# A Helical Minibinder Against a Bacterial Phosphoribosyltransferase Domain

The target was a bacterial protein containing a phosphoribosyltransferase domain. Its site joined the amino terminus to a stretch of loops and a short helix near the other end of the chain.

Target sequence: MEPFTDRTEAGRRLAQTLTDLAGRADVILLALPRGGVPVGLELARALRVPLDLMLVRKLGVPGHEELAMGAVTARARVLNDSVLASCGISEAALEEETRAEQQELQRRSRRYRGDRPPPALAGKTVVLVDDGIATGATMEAAARAVRAEKPAELILAVPVAPPDALQRFTPLVDRMECLLAPQAFWAIGAWYRDFSQLTDEEVLEQMQEAERISGHSDE

Starting binder, 68 residues: SQAKAEAIARKVRSYVAEIQAGSGIDVDEVMSFAEFWIRHYEEEGNHEIAGQLKELLAQLEEIRRARQ

Here is the predicted structure of the unmutated complex.
């Protein structure tokens, strides 16, 4: 199994696993910024469906990067009660982490969305997209937040992830698409020849391009 | 970047050590990973890192042959 050239190649290949979604009015792609955006753009090109950002912050567990106490989005906080109980998290520690992550969420939301509201997800087929999954904590936070909004279907689509991370998502999502599942994983960037960090400007430019693709369906 | 190249070489070296210590890591998977990055760093002219990876690949080849 061979690494991808870049996120564009990975996204084009990933789109081939999702062709049944092409042109459907009830489908929305949600890319985790920043690295998920170029992958999501290639899905939007191939499937001709809308792309938006998934703005989520995990409520992390100190010393355990693979775990999340929950997630915060613009609409809500979603808690993982089993993690809270298992890790013995005090209410004070939870509230402090919540405040810190809400502040960062607001900063990112203003930068990427301005005052635009997040997309409506109820009743839709939602595809969560990133350039890969490592520990899965942030994607798990995203999946739980989306599930709370009652989509008709929740799909996870990533080019690369270790098998054990994928197994964590089996109970959280309705469908998973993953191109590479190496057991000797190491890190997402090891599976891309070019894994340059995207700038905020590149994110905004690619989101505008995705809108242009969807906007051609305004007829 | 050079920092990523050095990190990849360190990680492959770590896998070789784990395999030599008897871990169940798939030798062929690590060999395929190393071969990809050897080609990449040869193309970039990073012969130091490509050379280190080639040494590690040779060790993996020897391990695979010895296990057959």
């Amino acid at each position: 199994m061979e690494p991808f050239t870049d996120r564009t190649e990975a996204g084009r290949r990933l789109a081939q696993t999702l062709t049944d979604l092409a042109g459907r009015a009830d489908v929305i792609l949600l890319a985790l910024p920043r690295g998920g955006v170029p992958v999501g753009l290639e899905l939007a090109r191939a499937l001709r469906v809308p792309l938006d950002l998934m703005l989520v912050r995990k409520l992390g567990v100190p010393g355990h990067e693979e775990l999340a106490m929950g997630a915060v989005t613009a609409r809500a906080r979603v808690l993982n009660d089993s993690v809270l109980a298992s890790c013995g998290i005090s209410e004070a520690a939870l509230e402090e982490e919540t405040r810190a992550e809400q502040q960062e969420l607001q900063r990112r939301s203003r930068r990427y969305r301005g005052d635009r509201p997040p997309p409506a997800l109820a009743g839709k087929t939602v595809v969560l997209v990133d350039d890969g999954i490592a520990t899965g904590a942030t994607m798990e936070a995203a999946a739980r937040a989306v599930r709370a909004e009652k989509p008709a279907e929740l799909i996870l689509a990533v080019p690369v992830a270790p098998p054990d991370a994928l197994q964590r998502f089996t109970p959280l999502v309705d469908r998973m698409e993953c191109l590479l599942a190496p057991q000797a994983f190491w890190a997402i960037g090891a599976w891309y020849r070019d894994f340059s960090q995207l700038t905020d400007e590149e994110v905004l430019e690619q989101m505008q391009e995705a809108e242009r693709i969807s906007g051609h369906s305004d007829e | 970047s050079q920092a990523k190249a050095e990190a990849i070489a360190r990680k492959v070296r770590s896998y070789v050590a784990e395999i030599q210590a008897g871990s169940g890591i798939d030798v062929d998977e690590v060999m395929s990973f190393a071969e990809f990055w050897i080609r990449h760093y040869e193309e970039e002219g990073n012969h130091e890192i490509a050379g280190q990876l080639k040494e590690l690949l040779a060790q993996l080849e020897e391990i695979r042959r010895a296990r057959q």

Binder helix 1 lay against target W186, while helix 2 reached from target P182 and Q183 to E2 and R193. All structures and binding outcomes here were computed, and none came from measurement. Each trial made replacements in the template, the best design up to that point.

## The contact at target R193

Trial 1 was H40M/E43P. Binder H40 had packed against target R193 and hydrogen-bonded to it, while binder E43 formed a salt bridge with it. Predicted binding suffered, and the template stood. No reliable bound arrangement emerged. Losing the arginine's polar partners or putting proline into a helix could each have been responsible.

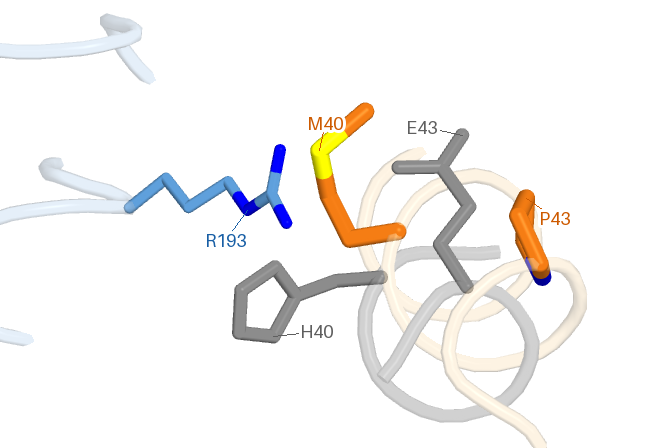
H40M/E43P beside target R193, with old side chains in gray, new ones in orange and target residues in blue. In every panel, a dashed line is a polar contact in that particular model; the text follows the consensus of the predictions, so the two can differ.

## The surface around target A184 and W186

Trial 2 was Y15F/S32T. Binder Y15 had rested on target A184 and hydrogen-bonded to the backbone of W186, while binder S32 grazed target M1. The variant was predicted to bind far better and became the template. F15 kept the A184 contact without the hydrogen bond, and T32 packed against target M1 and E2. Both made the surface less polar, but this trial could not apportion the credit.

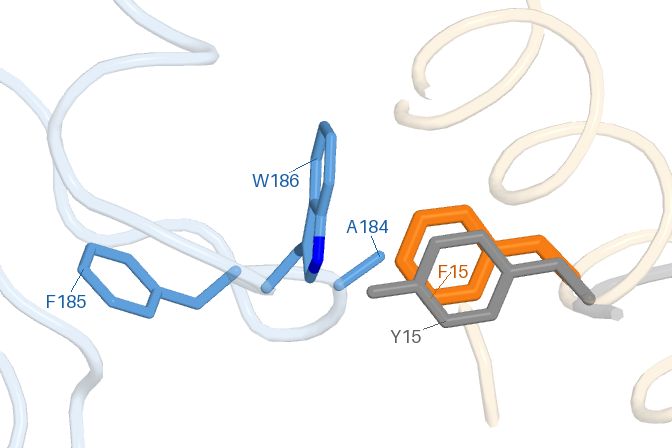
Y15F beside target A184, F185 and W186.

Trial 3 brought V30L to a helix 2 position that had only brushed target A184. It improved predicted binding and was carried forward. L30 made no consistent target contact, but binder F15 now reached target W186. The benefit was probably indirect, perhaps from better nonpolar packing between the binder's helices.

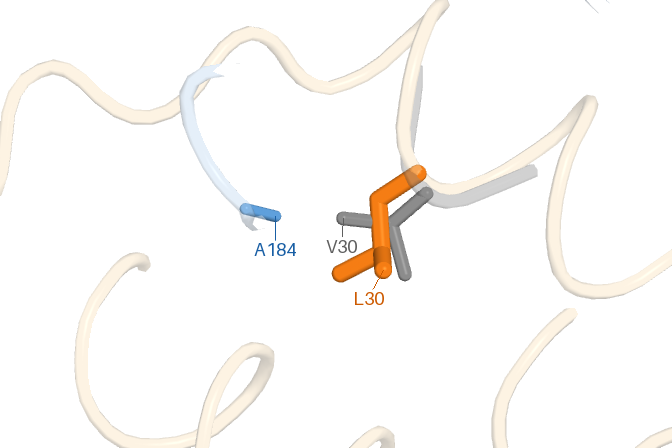
V30L near target A184.

Trial 4 was A7E, replacing an alanine that had lain against target W186. Predicted binding moved sharply upward, and E7 joined the template. The glutamate hydrogen-bonded to W186, and binder F33 gained contact with that residue too. A carboxylate can accept a bond from the indole NH, which may have steadied the ring.

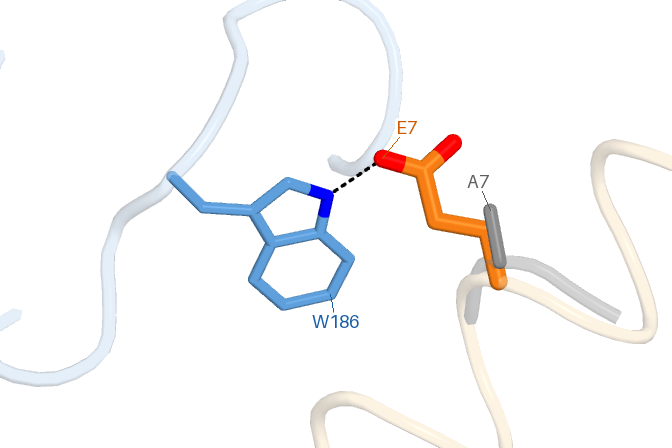
A7E beside target W186.

Trial 5 was K4L/L30K. Binder K4 had hydrogen-bonded to the backbone of target G189 and Y192, while binder L30 lay at the fringe of target A184. Predicted binding suffered greatly, and the pair was dropped. The complex could not be modelled with confidence. Leucine lacks lysine's hydrogen-bonding tip, and position 30 had acquired a charge, so either replacement might have done the damage.

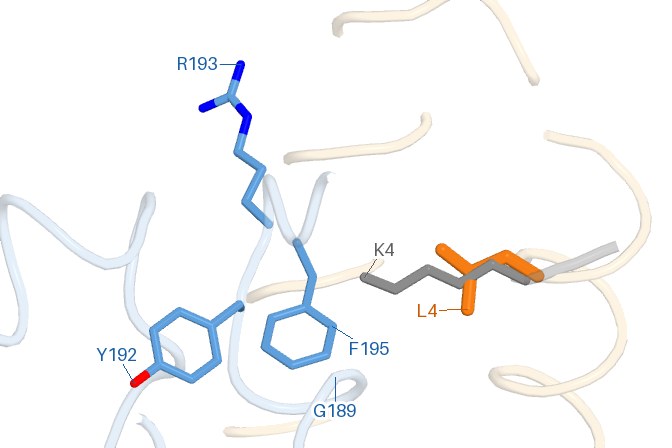
K4L, laid onto the template's pose, near target G189, Y192, R193 and F195.

Trial 6, L30R, changed only that leucine at the fringe of target A184. The variant was expected to be far less able to bind, so L30 stayed. Its placement on the target was uncertain. Together with the valine and lysine results, this suggested that position 30 preferred a sizeable nonpolar group to a positive charge.

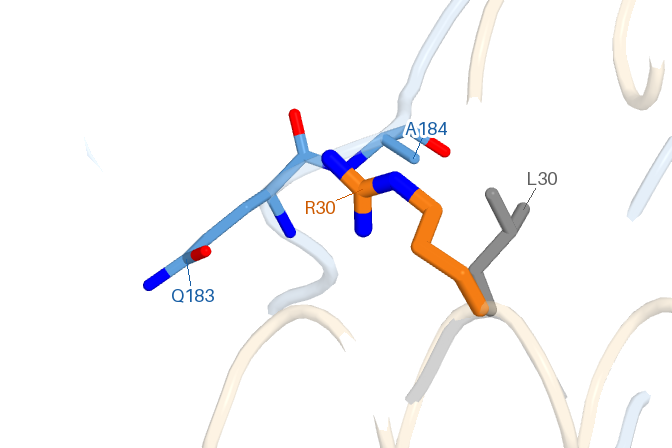
L30R, laid onto the template's pose, near target Q183 and A184.

Trial 7, F15Y, restored the hydroxyl to a ring that had packed against target A184 and W186. It greatly worsened predicted binding and was set aside. Y15 kept both contacts and hydrogen-bonded to the backbone of target F185 and W186, but binder T32 lost target E2. Accommodating the hydroxyl may have shifted the binder at a cost the new bonds did not repay.

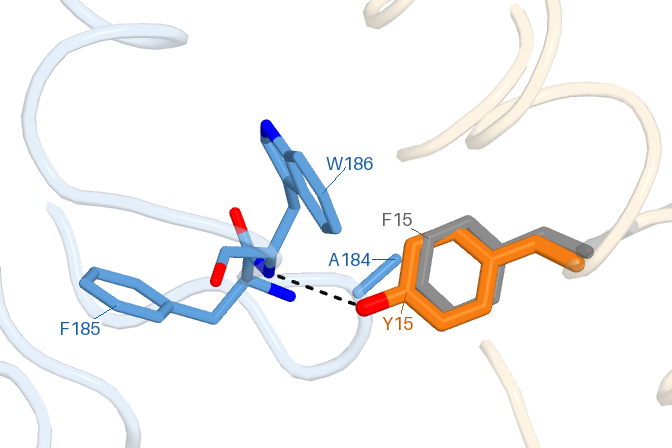
F15Y beside target A184, F185 and W186.

## Helix 2 and the target's amino terminus

Trial 8 was W37D. The binder's tryptophan had packed against target P3, Y192 and R193 and hydrogen-bonded to the backbone of A190. Predicted binding fell steeply, and W37 was retained. No dependable complex was found. Although aspartate might seem a partner for R193, it was probably too small and polar to replace a ring spanning both segments of the site.

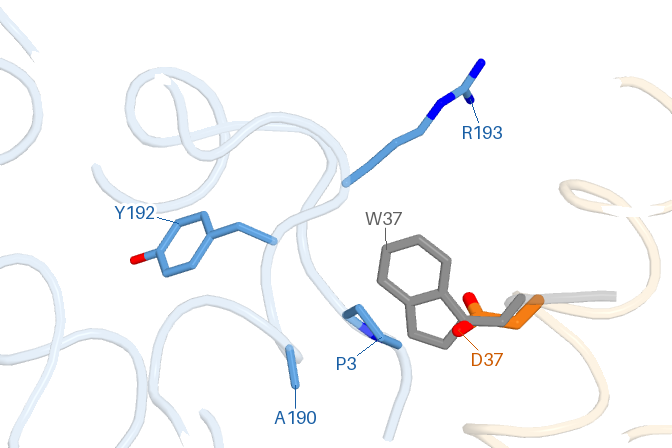
W37D, laid onto the template's pose, near target P3, A190, Y192 and R193.

Trial 9, T32S, removed a methyl group from the threonine resting on target M1 and E2. Predicted binding suffered badly, so T32 remained. S32 still touched M1 and hydrogen-bonded to its backbone, but no longer packed on E2. Binder E29 also lost its packing on target Q183, and binder F33 lost target W186. The methyl apparently helped seat helix 2.

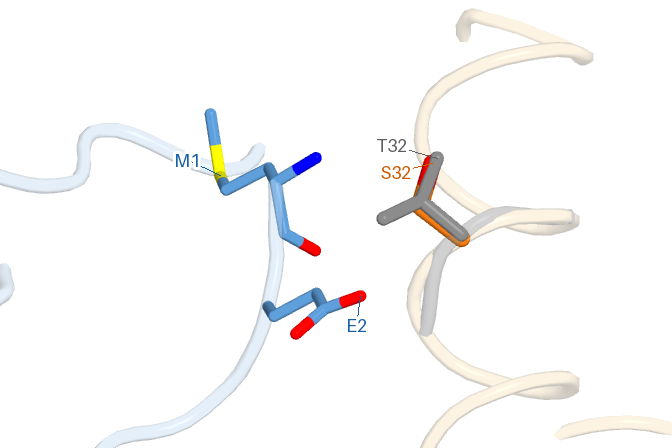
T32S beside target M1 and E2.

## Binder position 15

Trial 10, F15L, exchanged the ring against target A184 and W186 for a branched aliphatic group. The variant was predicted to bind much less well and was discarded. L15 reached only A184, and binder E29 stopped packing on target Q183. Nonpolar character alone seemed insufficient.

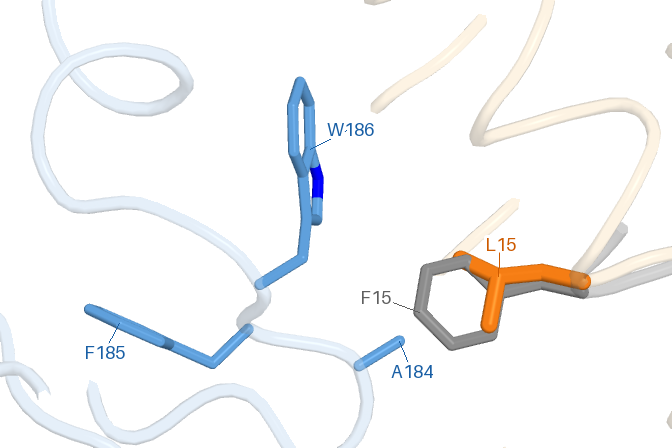
F15L beside target A184, F185 and W186.

Trial 11, F15M, offered the same target pair a flexible chain in place of the ring. It greatly weakened predicted binding, leaving the template unchanged. M15 touched both A184 and W186, and binder I8 gained target A190, so the contacts did not explain the loss. A rigid, flat ring may simply have fitted better.

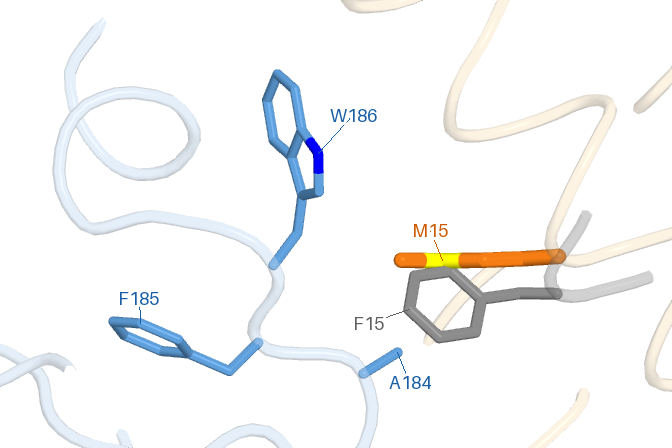
F15M beside target A184, F185 and W186.

Trial 12, F15V, put a much smaller side chain where the ring had met target A184 and W186. Predicted binding dropped far below the template's, and F15 stayed. V15 kept both contacts and binder I8 reached target A190, but binder E29 lost its packing on target Q183 and its hydrogen bond to the A184 backbone. The position appeared to need an aromatic ring without a hydroxyl.

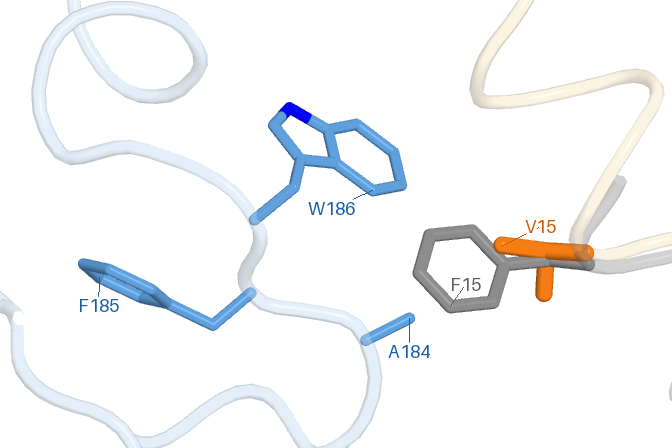
F15V beside target A184, F185 and W186.

## The margins of the interface

Trial 13 was R39P, replacing the binder arginine that had formed a salt bridge with target E2. Predicted binding suffered heavily, and R39 was kept. The variant had no trustworthy docked position. Proline removed the charge and probably disturbed helix 2, effects that could not be separated.

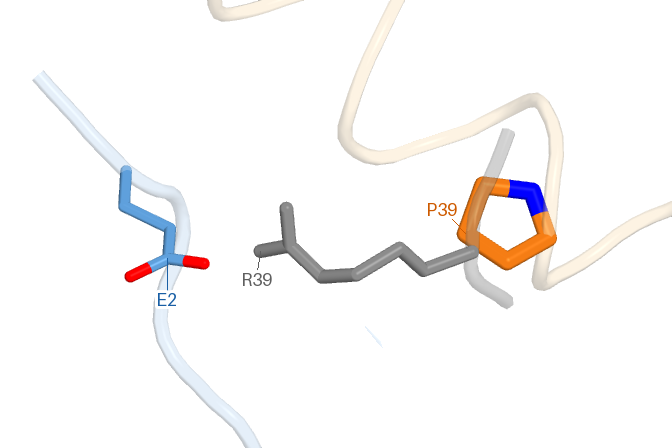
R39P, laid beside target E2.

Trial 14, I25L, altered a binder loop residue that had only skimmed target Q183 and A184. The variant was expected to be much poorer at binding and was not adopted. L25 packed against both residues, so the contacts gave no explanation. Isoleucine's branching near the backbone may have helped shape the loop.

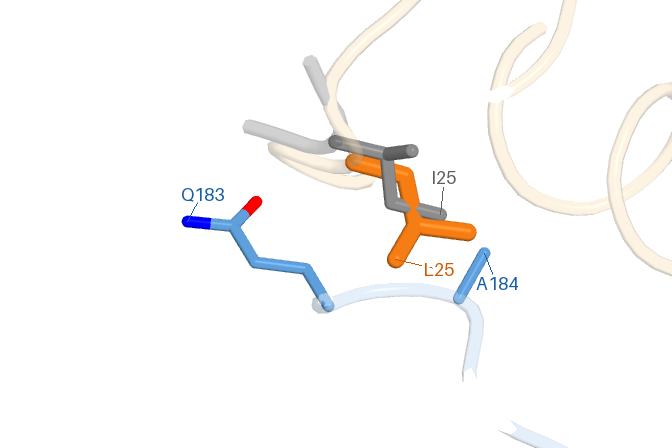
I25L beside target Q183 and A184.

Trial 15, E7Y, replaced the glutamate that had hydrogen-bonded to target W186. It greatly worsened predicted binding, so E7 remained. No convincing bound structure resulted. Tyrosine is bulkier and a weaker hydrogen-bond acceptor, and it may have crowded the tryptophan.

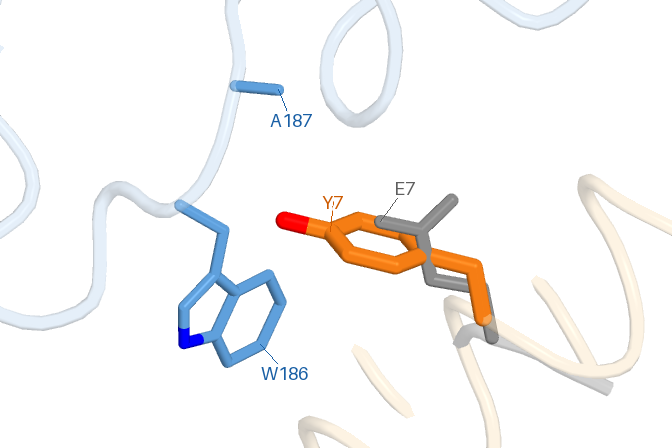
E7Y, laid onto the template's pose, near target W186 and A187.

Trial 16 was I25N/E29H. Binder I25 had skimmed target Q183 and A184, while binder E29 packed on target M1, P182 and Q183 and hydrogen-bonded to the backbone of Q183 and A184. Predicted binding went steeply downward, and the template stood. The binder's position was unresolved. Losing the carboxylate or making the loop more polar could each have accounted for this.

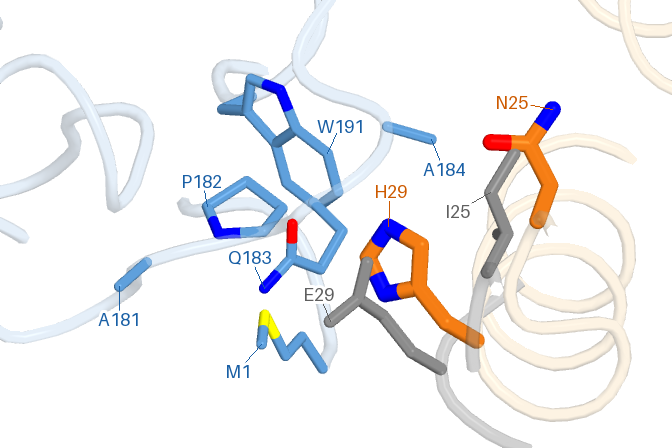
I25N/E29H, laid onto the template's pose, near target M1, P182, Q183 and A184.

## What the site asked of a binder

The best design was the template from trial 4, carrying A7E/Y15F/V30L/S32T. Its interface was modelled confidently, and it was predicted to bind far better than the starting design.

Final sequence: SQAKAEEIARKVRSFVAEIQAGSGIDVDELMTFAEFWIRHYEEEGNHEIAGQLKELLAQLEEIRRARQ

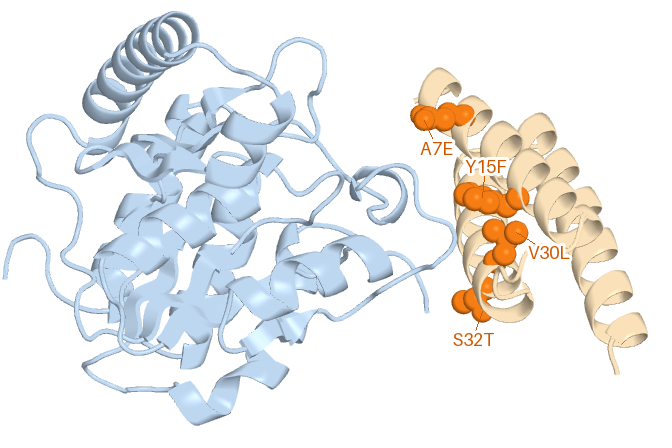
The final complex, with the target in pale blue, the binder in pale orange and the side chains that differ from the start as orange spheres.

The predictions favored surrounding target W186 with a hydrogen-bond acceptor at binder position 7 and phenylalanine at 15, alongside the untested binder residues I8, K11 and F33. On helix 2 they favored leucine at 30, threonine at 32 and tryptophan at 37, with the untested F36 also covering target P3 and R193. In the binder's loop, isoleucine was preferred at 25.

Polar contacts framed this core: binder K4 and E29 bonded to target backbone, binder R39 paired with target E2, and binder H40 and E43 met target R193. These were best kept, though they were changed only in pairs or to proline, leaving their individual worth uncertain.

The predictions argued against proline in helix 2, positive charge at binder position 30, tyrosine at 7 or 15, aliphatic side chains at 15, serine at 32 and aspartate at 37. An added contact or hydrogen bond did not by itself signal better predicted binding.